Student: What surface does this nanobody cover on its target, a leucine-rich repeat protein from an unclassified Butyrivibrio?

The target, possibly one domain of the protein: MLKATYSYVLVPSTVTTMGDDVFQNCKNVTSARVETNFTALPEGLFWGCSNLQTVRIPSVSEIEAFALYQCSNLTTIQYGGNQTQWDAVVINSYNDNLRTKNIVYNAP

The starting nanobody: EVQLLESGGGLVQPGGSLRLSCAASGRTRGIYAMGWFRQAPGKGREFVATIRWSSGNTYYGDSVKGRFTISRDNSKNTAYLQMNSLRAEDTAVYYCAANRRLVLTVTGESDFEYWGQGTQVTVSS

Predicted structure:
Amino acid sequence: MLKATYSYVLVPSTVTTMGDDVFQNCKNVTSARVETNFTALPEGLFWGCSNLQTVRIPSVSEIEAFALYQCSNLTTIQYGGNQTQWDAVVINSYNDNLRTKNIVYNAP
Amino acid sequence: EVQLLESGGGLVQPGGSLRLSCAASGRTRGIYAMGWFRQAPGKGREFVATIRWSSGNTYYGDSVKGRFTISRDNSKNTAYLQMNSLRAEDTAVYYCAANRRLVLTVTGESDFEYWGQGTQVTVSS
Repeated sequence: MLKATYSYVLVPSTVTTMGDDVFQNCKNVTSARVETNFTALPEGLFWGCSNLQTVRIPSVSEIEAFALYQCSNLTTIQYGGNQTQWDAVVINSYNDNLRTKNIVYNAP
Repeated sequence: EVQLLESGGGLVQPGGSLRLSCAASGRTRGIYAMGWFRQAPGKGREFVATIRWSSGNTYYGDSVKGRFTISRDNSKNTAYLQMNSLRAEDTAVYYCAANRRLVLTVTGESDFEYWGQGTQVTVSS
């Protein structure tokens, strides 16, 4: 039996600022796409998105604390930059095990 | 940013005790570790003690093991260093340190992003 709902989050490139914890505990979200020009993935952005499986993020140089905390079903990070850029990302606390996920580089 | 406010330094006789405190303010959510390093005149900064914030795991420099105890109070964003059996060689400026980065170790000066102003501890013979 398929799940009755899917939820998709799009943060479009026109968003220039975000506060903390914007999608905290969005349990219905299974996929997200962030198209912003941010240099950092914002603090707490998907904290507690426990059904999030795939996230696309821009070529950030930093992932702020709690940004993907308690994303217990997360398997795939689609990163907008190349592997050298990904390997240099500063990962702040409460973002354990992100480098063990499936990383898709140069994601459109 | 994280700001660190140190207190508790002073003058003490050998064999005595002091308790240092370090209160964090600002962007304290996500602190990974806090602790102390010390610097005696003419020397580099020496690791004293650190505590991993979430787990409570503690780490001590060899010269202070058994004499110093680090602890934390999460509700006050404050770390404490109980210094017992003080010796003349413990005389130094003690610097509180904290980080918010995910790091492999918490015993090196380069593991820490945020530093207090320092508090003088003087053990007079």

Tutor: It covers loops bearing the acidic D20, D21, E43 and E64, the aromatic W47 and F66, and a stretch from V90 to D96. The nanobody meets them mainly with CDR1 and CDR3. Numbering runs sequentially along each chain, without an antibody scheme. All the complexes are computed models, so every binding outcome is a prediction rather than a measurement. Each mutant is compared with the parent sequence, the best design so far.

Student: What happens with Y32→Q in the nanobody's CDR1 and R100→L in CDR3?

Tutor: Predicted binding is much weaker, and the mutant has no reliable placement. In the parent sequence, Y32 rests against the target's S93, while R100 forms a salt bridge with E43 and backbone hydrogen bonds with S93. Glutamine gives up the ring and leucine the charge, and either loss could matter.

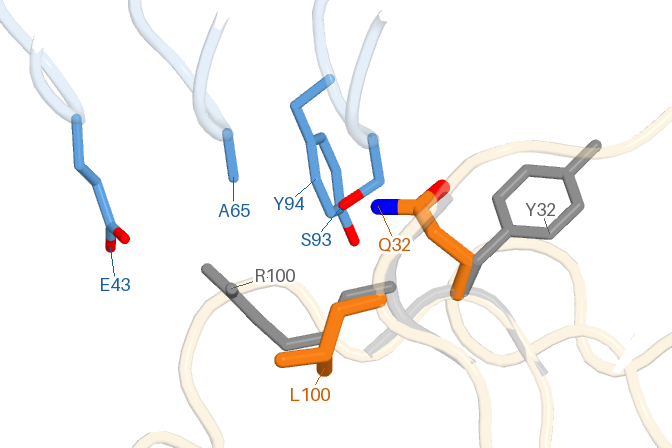
R100→L and Y32→Q overlaid on the parent pose near E43, A65, S93 and Y94, with old side chains gray, new ones orange and target residues blue. These views use one predicted model apiece and draw its polar contacts as dashes; the text counts only contacts that most of the models share.

Student: And S54→D in CDR2 with L104→S in CDR3?

Tutor: This is a better predicted binder, and it becomes the parent sequence. S54 only grazes the target's Y94, whereas aspartate, a good acceptor, hydrogen-bonds to it. Position 104 has no lasting target contact with either residue. The new bond may help, but the pair doesn't isolate its effect.

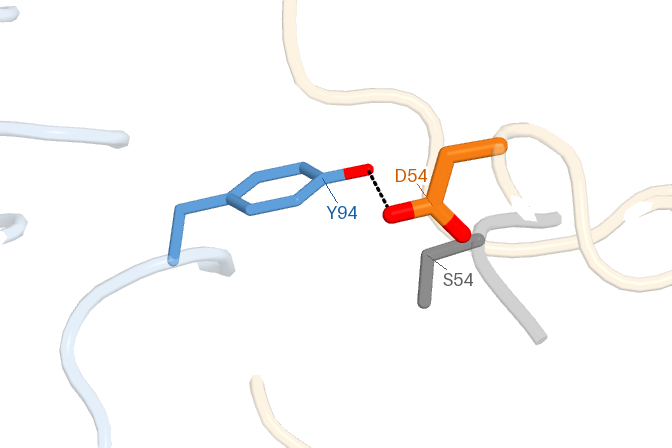
S54→D beside the target's Y94.

Student: How about R101→W and G108→E, both in CDR3?

Tutor: Predicted affinity decreases. R101 lies against the target's V90, but tryptophan only brushes V90 through S93, and the nanobody's L102 loses contact with D96. Position 108 stays out of steady contact.

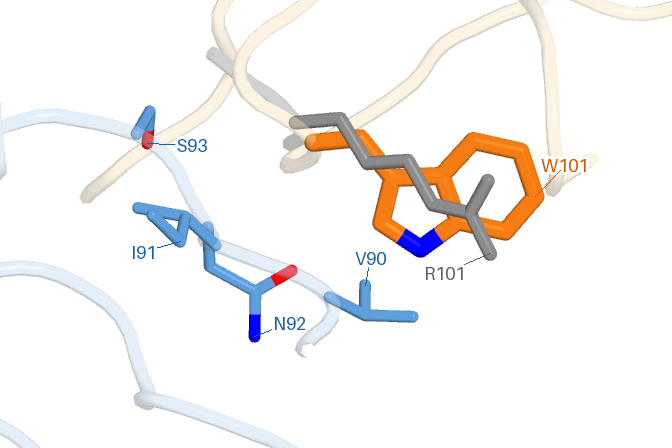
R101→W beside target residues V90, I91, N92 and S93.

Student: What does R101→W do alone?

Tutor: The modelled interaction gets weaker here too, so G108→E isn't needed for a loss. The V90 contact goes, and the ring just skims I91, N92 and S93. In this setting, arginine's flexible chain seems to settle against valine more readily than a rigid ring does.

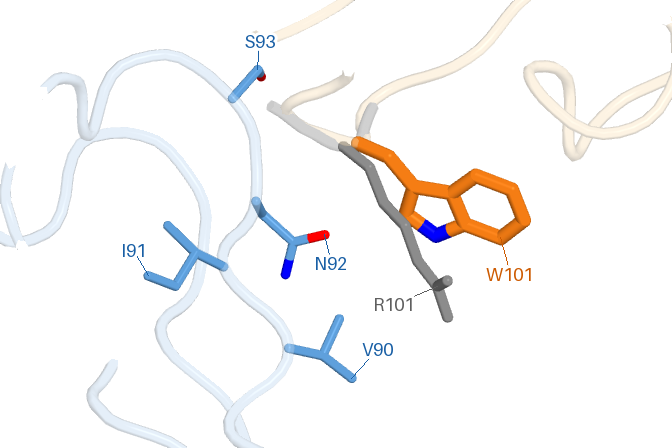
R101→W with the target's V90 to S93.

Student: Suppose Y32→F accompanies R101→W.

Tutor: That mutant is a poorer predicted binder than the parent sequence. Phenylalanine keeps tyrosine's contact with the target's S93, but W101 again makes only glancing contacts. Removing the hydroxyl doesn't make up for the tryptophan.

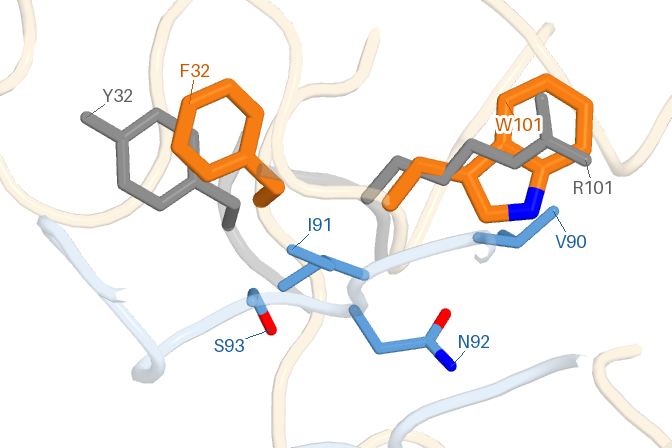
R101→W and Y32→F near target residues V90 to S93.

Student: What about G30→Q in CDR1?

Tutor: Predicted affinity decreases sharply, with no dependable binding pose. G30 hydrogen-bonds through its backbone to the target's S93. Glycine takes little room and allows unusual backbone angles, so glutamine may crowd the interface or reshape the loop.

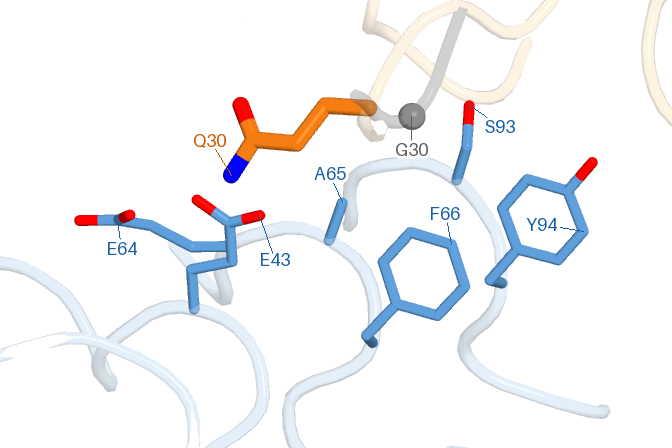
G30→Q among target residues E43, E64, A65, F66, S93 and Y94.

Student: And moving the CDR2 aspartate along, with D54→S and S55→D?

Tutor: Predicted binding is about the same, and the parent sequence stays. Serine rests against the target's Y94 in place of the hydrogen bond, while position 55 has no stable contact before or after. That bond therefore looks dispensable, at least with an aspartate next door.

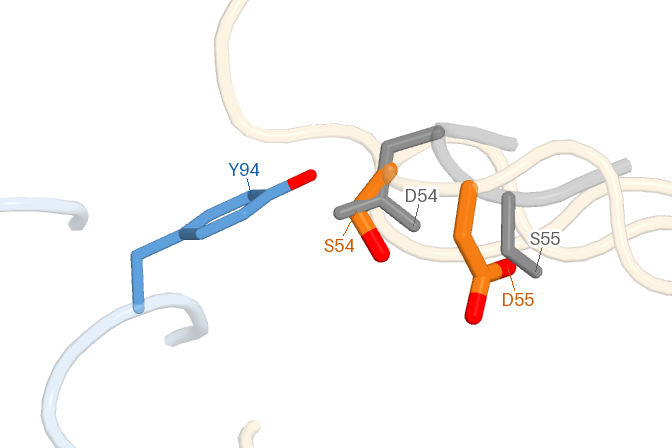
D54→S and S55→D near the target's Y94.

Student: How does G30→D fare?

Tutor: It is a far poorer predicted binder and cannot be placed with confidence. Aspartate could face repulsion on this acidic surface, but neutral glutamine fares badly too. The likelier shared cause is the loss of glycine where the backbone meets the target's S93.

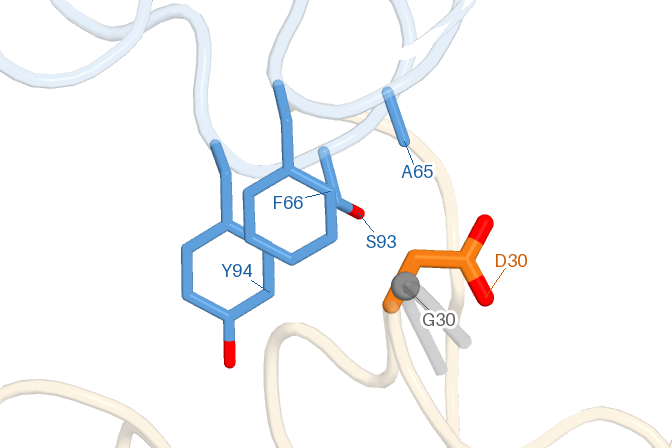
G30→D near the target's A65, F66, S93 and Y94.

Student: What comes of D54→G with N99→V in CDR3?

Tutor: The modelled interaction gets weaker. Glycine loses the hydrogen bond and scarcely reaches the target's Y94. Neither residue at 99 holds a target contact, yet the pose shifts and the nanobody's L102 comes away from I91 and D96. Either change might unsettle the loops.

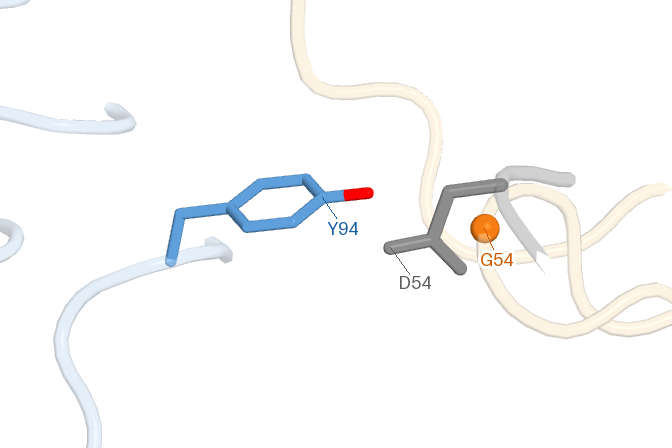
D54→G beside the target's Y94.

Student: Take R29→I and G30→N in CDR1, together with L102→W in CDR3.

Tutor: Predicted binding is far weaker, and no trustworthy pose emerges. In the parent sequence, R29 forms salt bridges with the target's D21 and E43 and lies against E43, W47 and F66. L102 pairs its backbone with I91 and nestles against I91 and D96. This mutant removes that positive charge, enlarges the leucine and replaces the sensitive glycine, so the blame can't be apportioned.

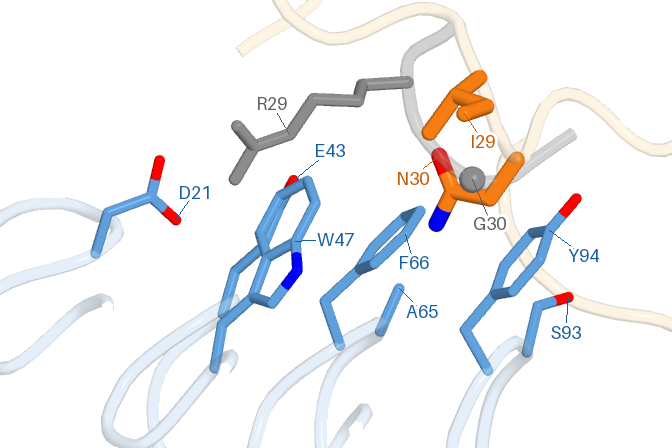
R29→I and G30→N near target residues D21, E43, W47, F66 and S93.

Student: What about Y32→F by itself?

Tutor: Predicted affinity is essentially unchanged, so the parent sequence keeps tyrosine. Both rings sit against the target's S93, which suggests that the hydroxyl contributes little.

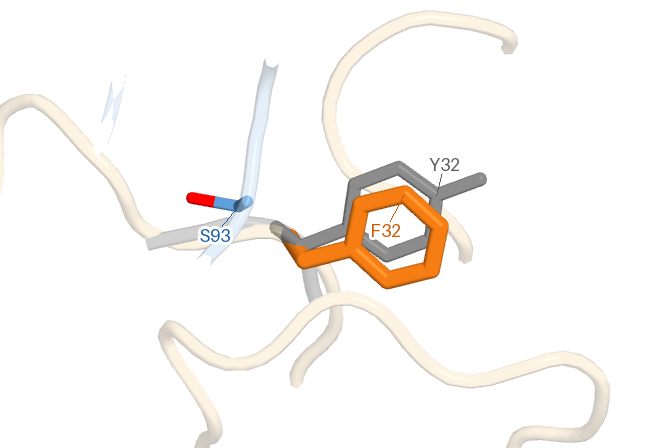
Y32→F beside the target's S93.

Student: And N99→T?

Tutor: Predicted affinity increases, and the change is carried forward. Neither asparagine nor threonine steadily touches the target, so contacts don't explain the gain. Threonine may help shape CDR3, although the similarly branched valine belongs to a poorer mutant, alongside D54→G.

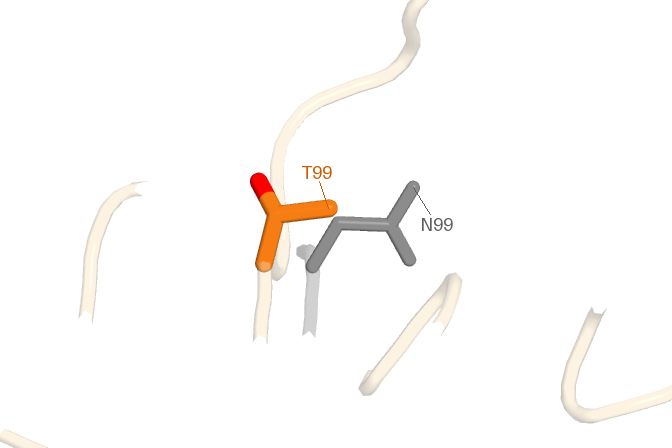
N99→T, with no target residue close enough to be drawn.

Student: What if CDR3 takes R100→F, R101→K and L102→I?

Tutor: The modelled interaction is about as strong as before, and the parent sequence stands. F100 loses the salt bridge to the target's E43, but lies against N92 and keeps the backbone-to-backbone bond with S93. K101 still meets V90. I102 retains the backbone bond to I91, while its side chain moves from I91 and D96 to N92 and S93. Elsewhere, the nanobody's R29 stops lying against E43, and its E113 approaches the target's like-charged E62. Gains and losses may cancel, but the charge at 100 appears replaceable in this combination.

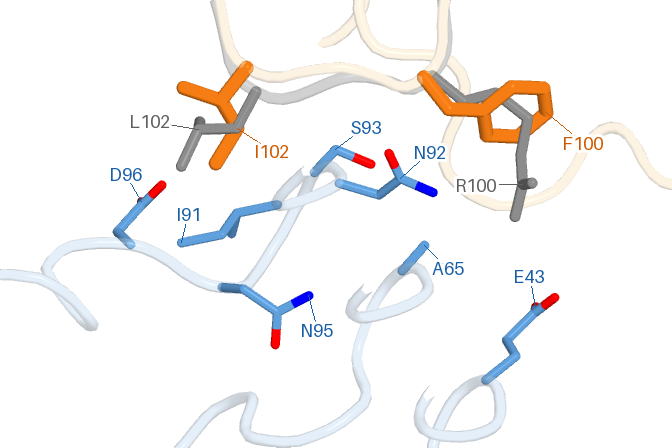
L102→I and R100→F near target residues E43, I91, N92, S93 and D96.

Student: How about I31→L in CDR1, with Y32→F and R101→W?

Tutor: Predicted binding is stronger, and all three changes enter the parent sequence. F32 keeps the contact with the target's S93, and W101 now sits against V90, as arginine did. Position 31 has no persistent contact either way. The earlier, poorer mutant with F32 and W101 lacked both L31 and T99, so either or both may help the loops seat the tryptophan.

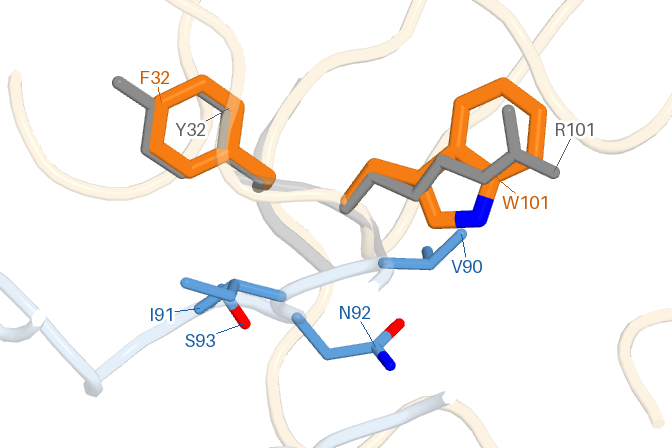
R101→W and Y32→F alongside the target's V90, I91, N92 and S93.

Student: And reversing two of those, F32→Y and W101→R, while adding L102→I?

Tutor: This is a poorer predicted binder. Y32 and R101 preserve the contacts with the target's S93 and V90. I102 keeps its backbone bond, but again trades side-chain contact with I91 and D96 for N92 and S93. That trade or the loss of tryptophan could be responsible, though no change is isolated here.

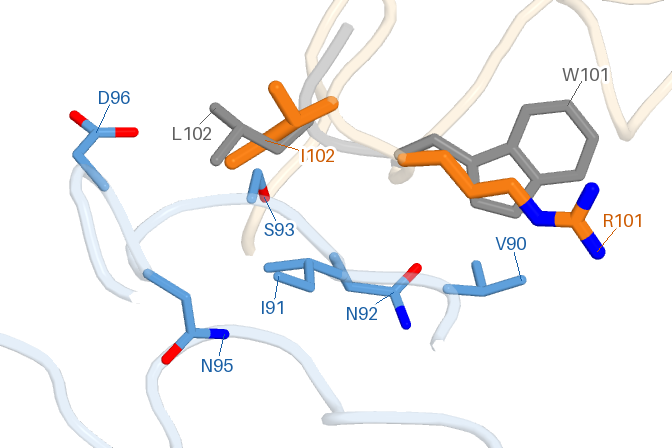
L102→I and W101→R near target residues V90, I91, N92, S93 and D96.

Student: What does R29→W do?

Tutor: The modelled interaction gets much weaker, leaving no credible pose. Tryptophan might seem suited to the target's W47 and F66, but it cannot form arginine's salt bridges with D21 and E43. The site probably needs a slender, positively charged side chain that can serve both the acids and the rings.

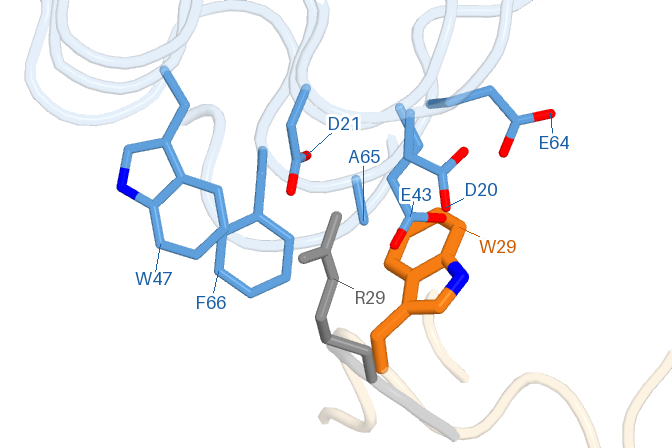
R29→W overlaid on the parent pose among target residues D21, E43, W47 and F66.

Student: Which design comes out best overall?

Tutor: The one carrying I31→L, Y32→F, S54→D, N99→T, R101→W and L104→S. It is a far better predicted binder than the start, with moderate confidence in its modelled interface.

Its sequence: EVQLLESGGGLVQPGGSLRLSCAASGRTRGLFAMGWFRQAPGKGREFVATIRWDSGNTYYGDSVKGRFTISRDNSKNTAYLQMNSLRAEDTAVYYCAATRWLVSTVTGESDFEYWGQGTQVTVSS

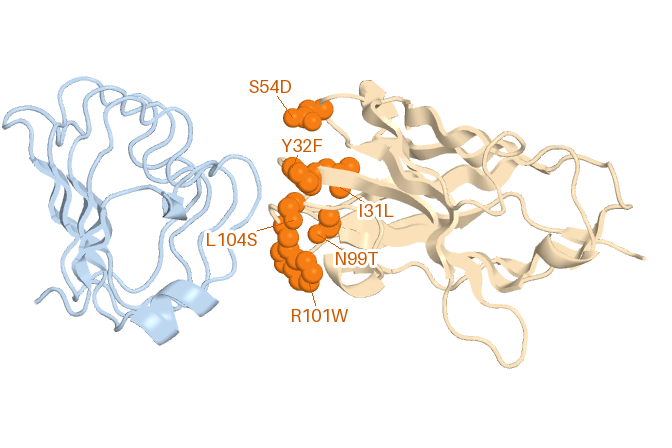
The final complex, with the target pale blue, the nanobody pale orange and side chains that differ from the start as orange spheres.

Student: So what does this target want from a binder?

Tutor: The predictions favor positive charge facing its acidic patch. The nanobody's R29 bridges D21 and E43 while lying against W47 and F66. R27 pairs with D20 and E43, though it is never varied. R100 also reaches E43, but its charge seems less essential.

Along the target's V90 to D96, the models favor backbone hydrogen bonds from nanobody positions 30, 100 and 102, with close packing around them. That means glycine at 30, an aromatic ring at 32 against S93, and probably leucine at 102 against I91 and D96. Position 101 needs a side chain that rests on V90. Arginine does, while tryptophan is favored only with L31 and T99 present. Threonine at 99 improves predicted binding without a steady contact of its own.

The predictions argue against replacing R29 with a hydrophobic residue, putting a side chain at 30, or giving up the ring at 32 and the arginine at 100 together for glutamine and leucine.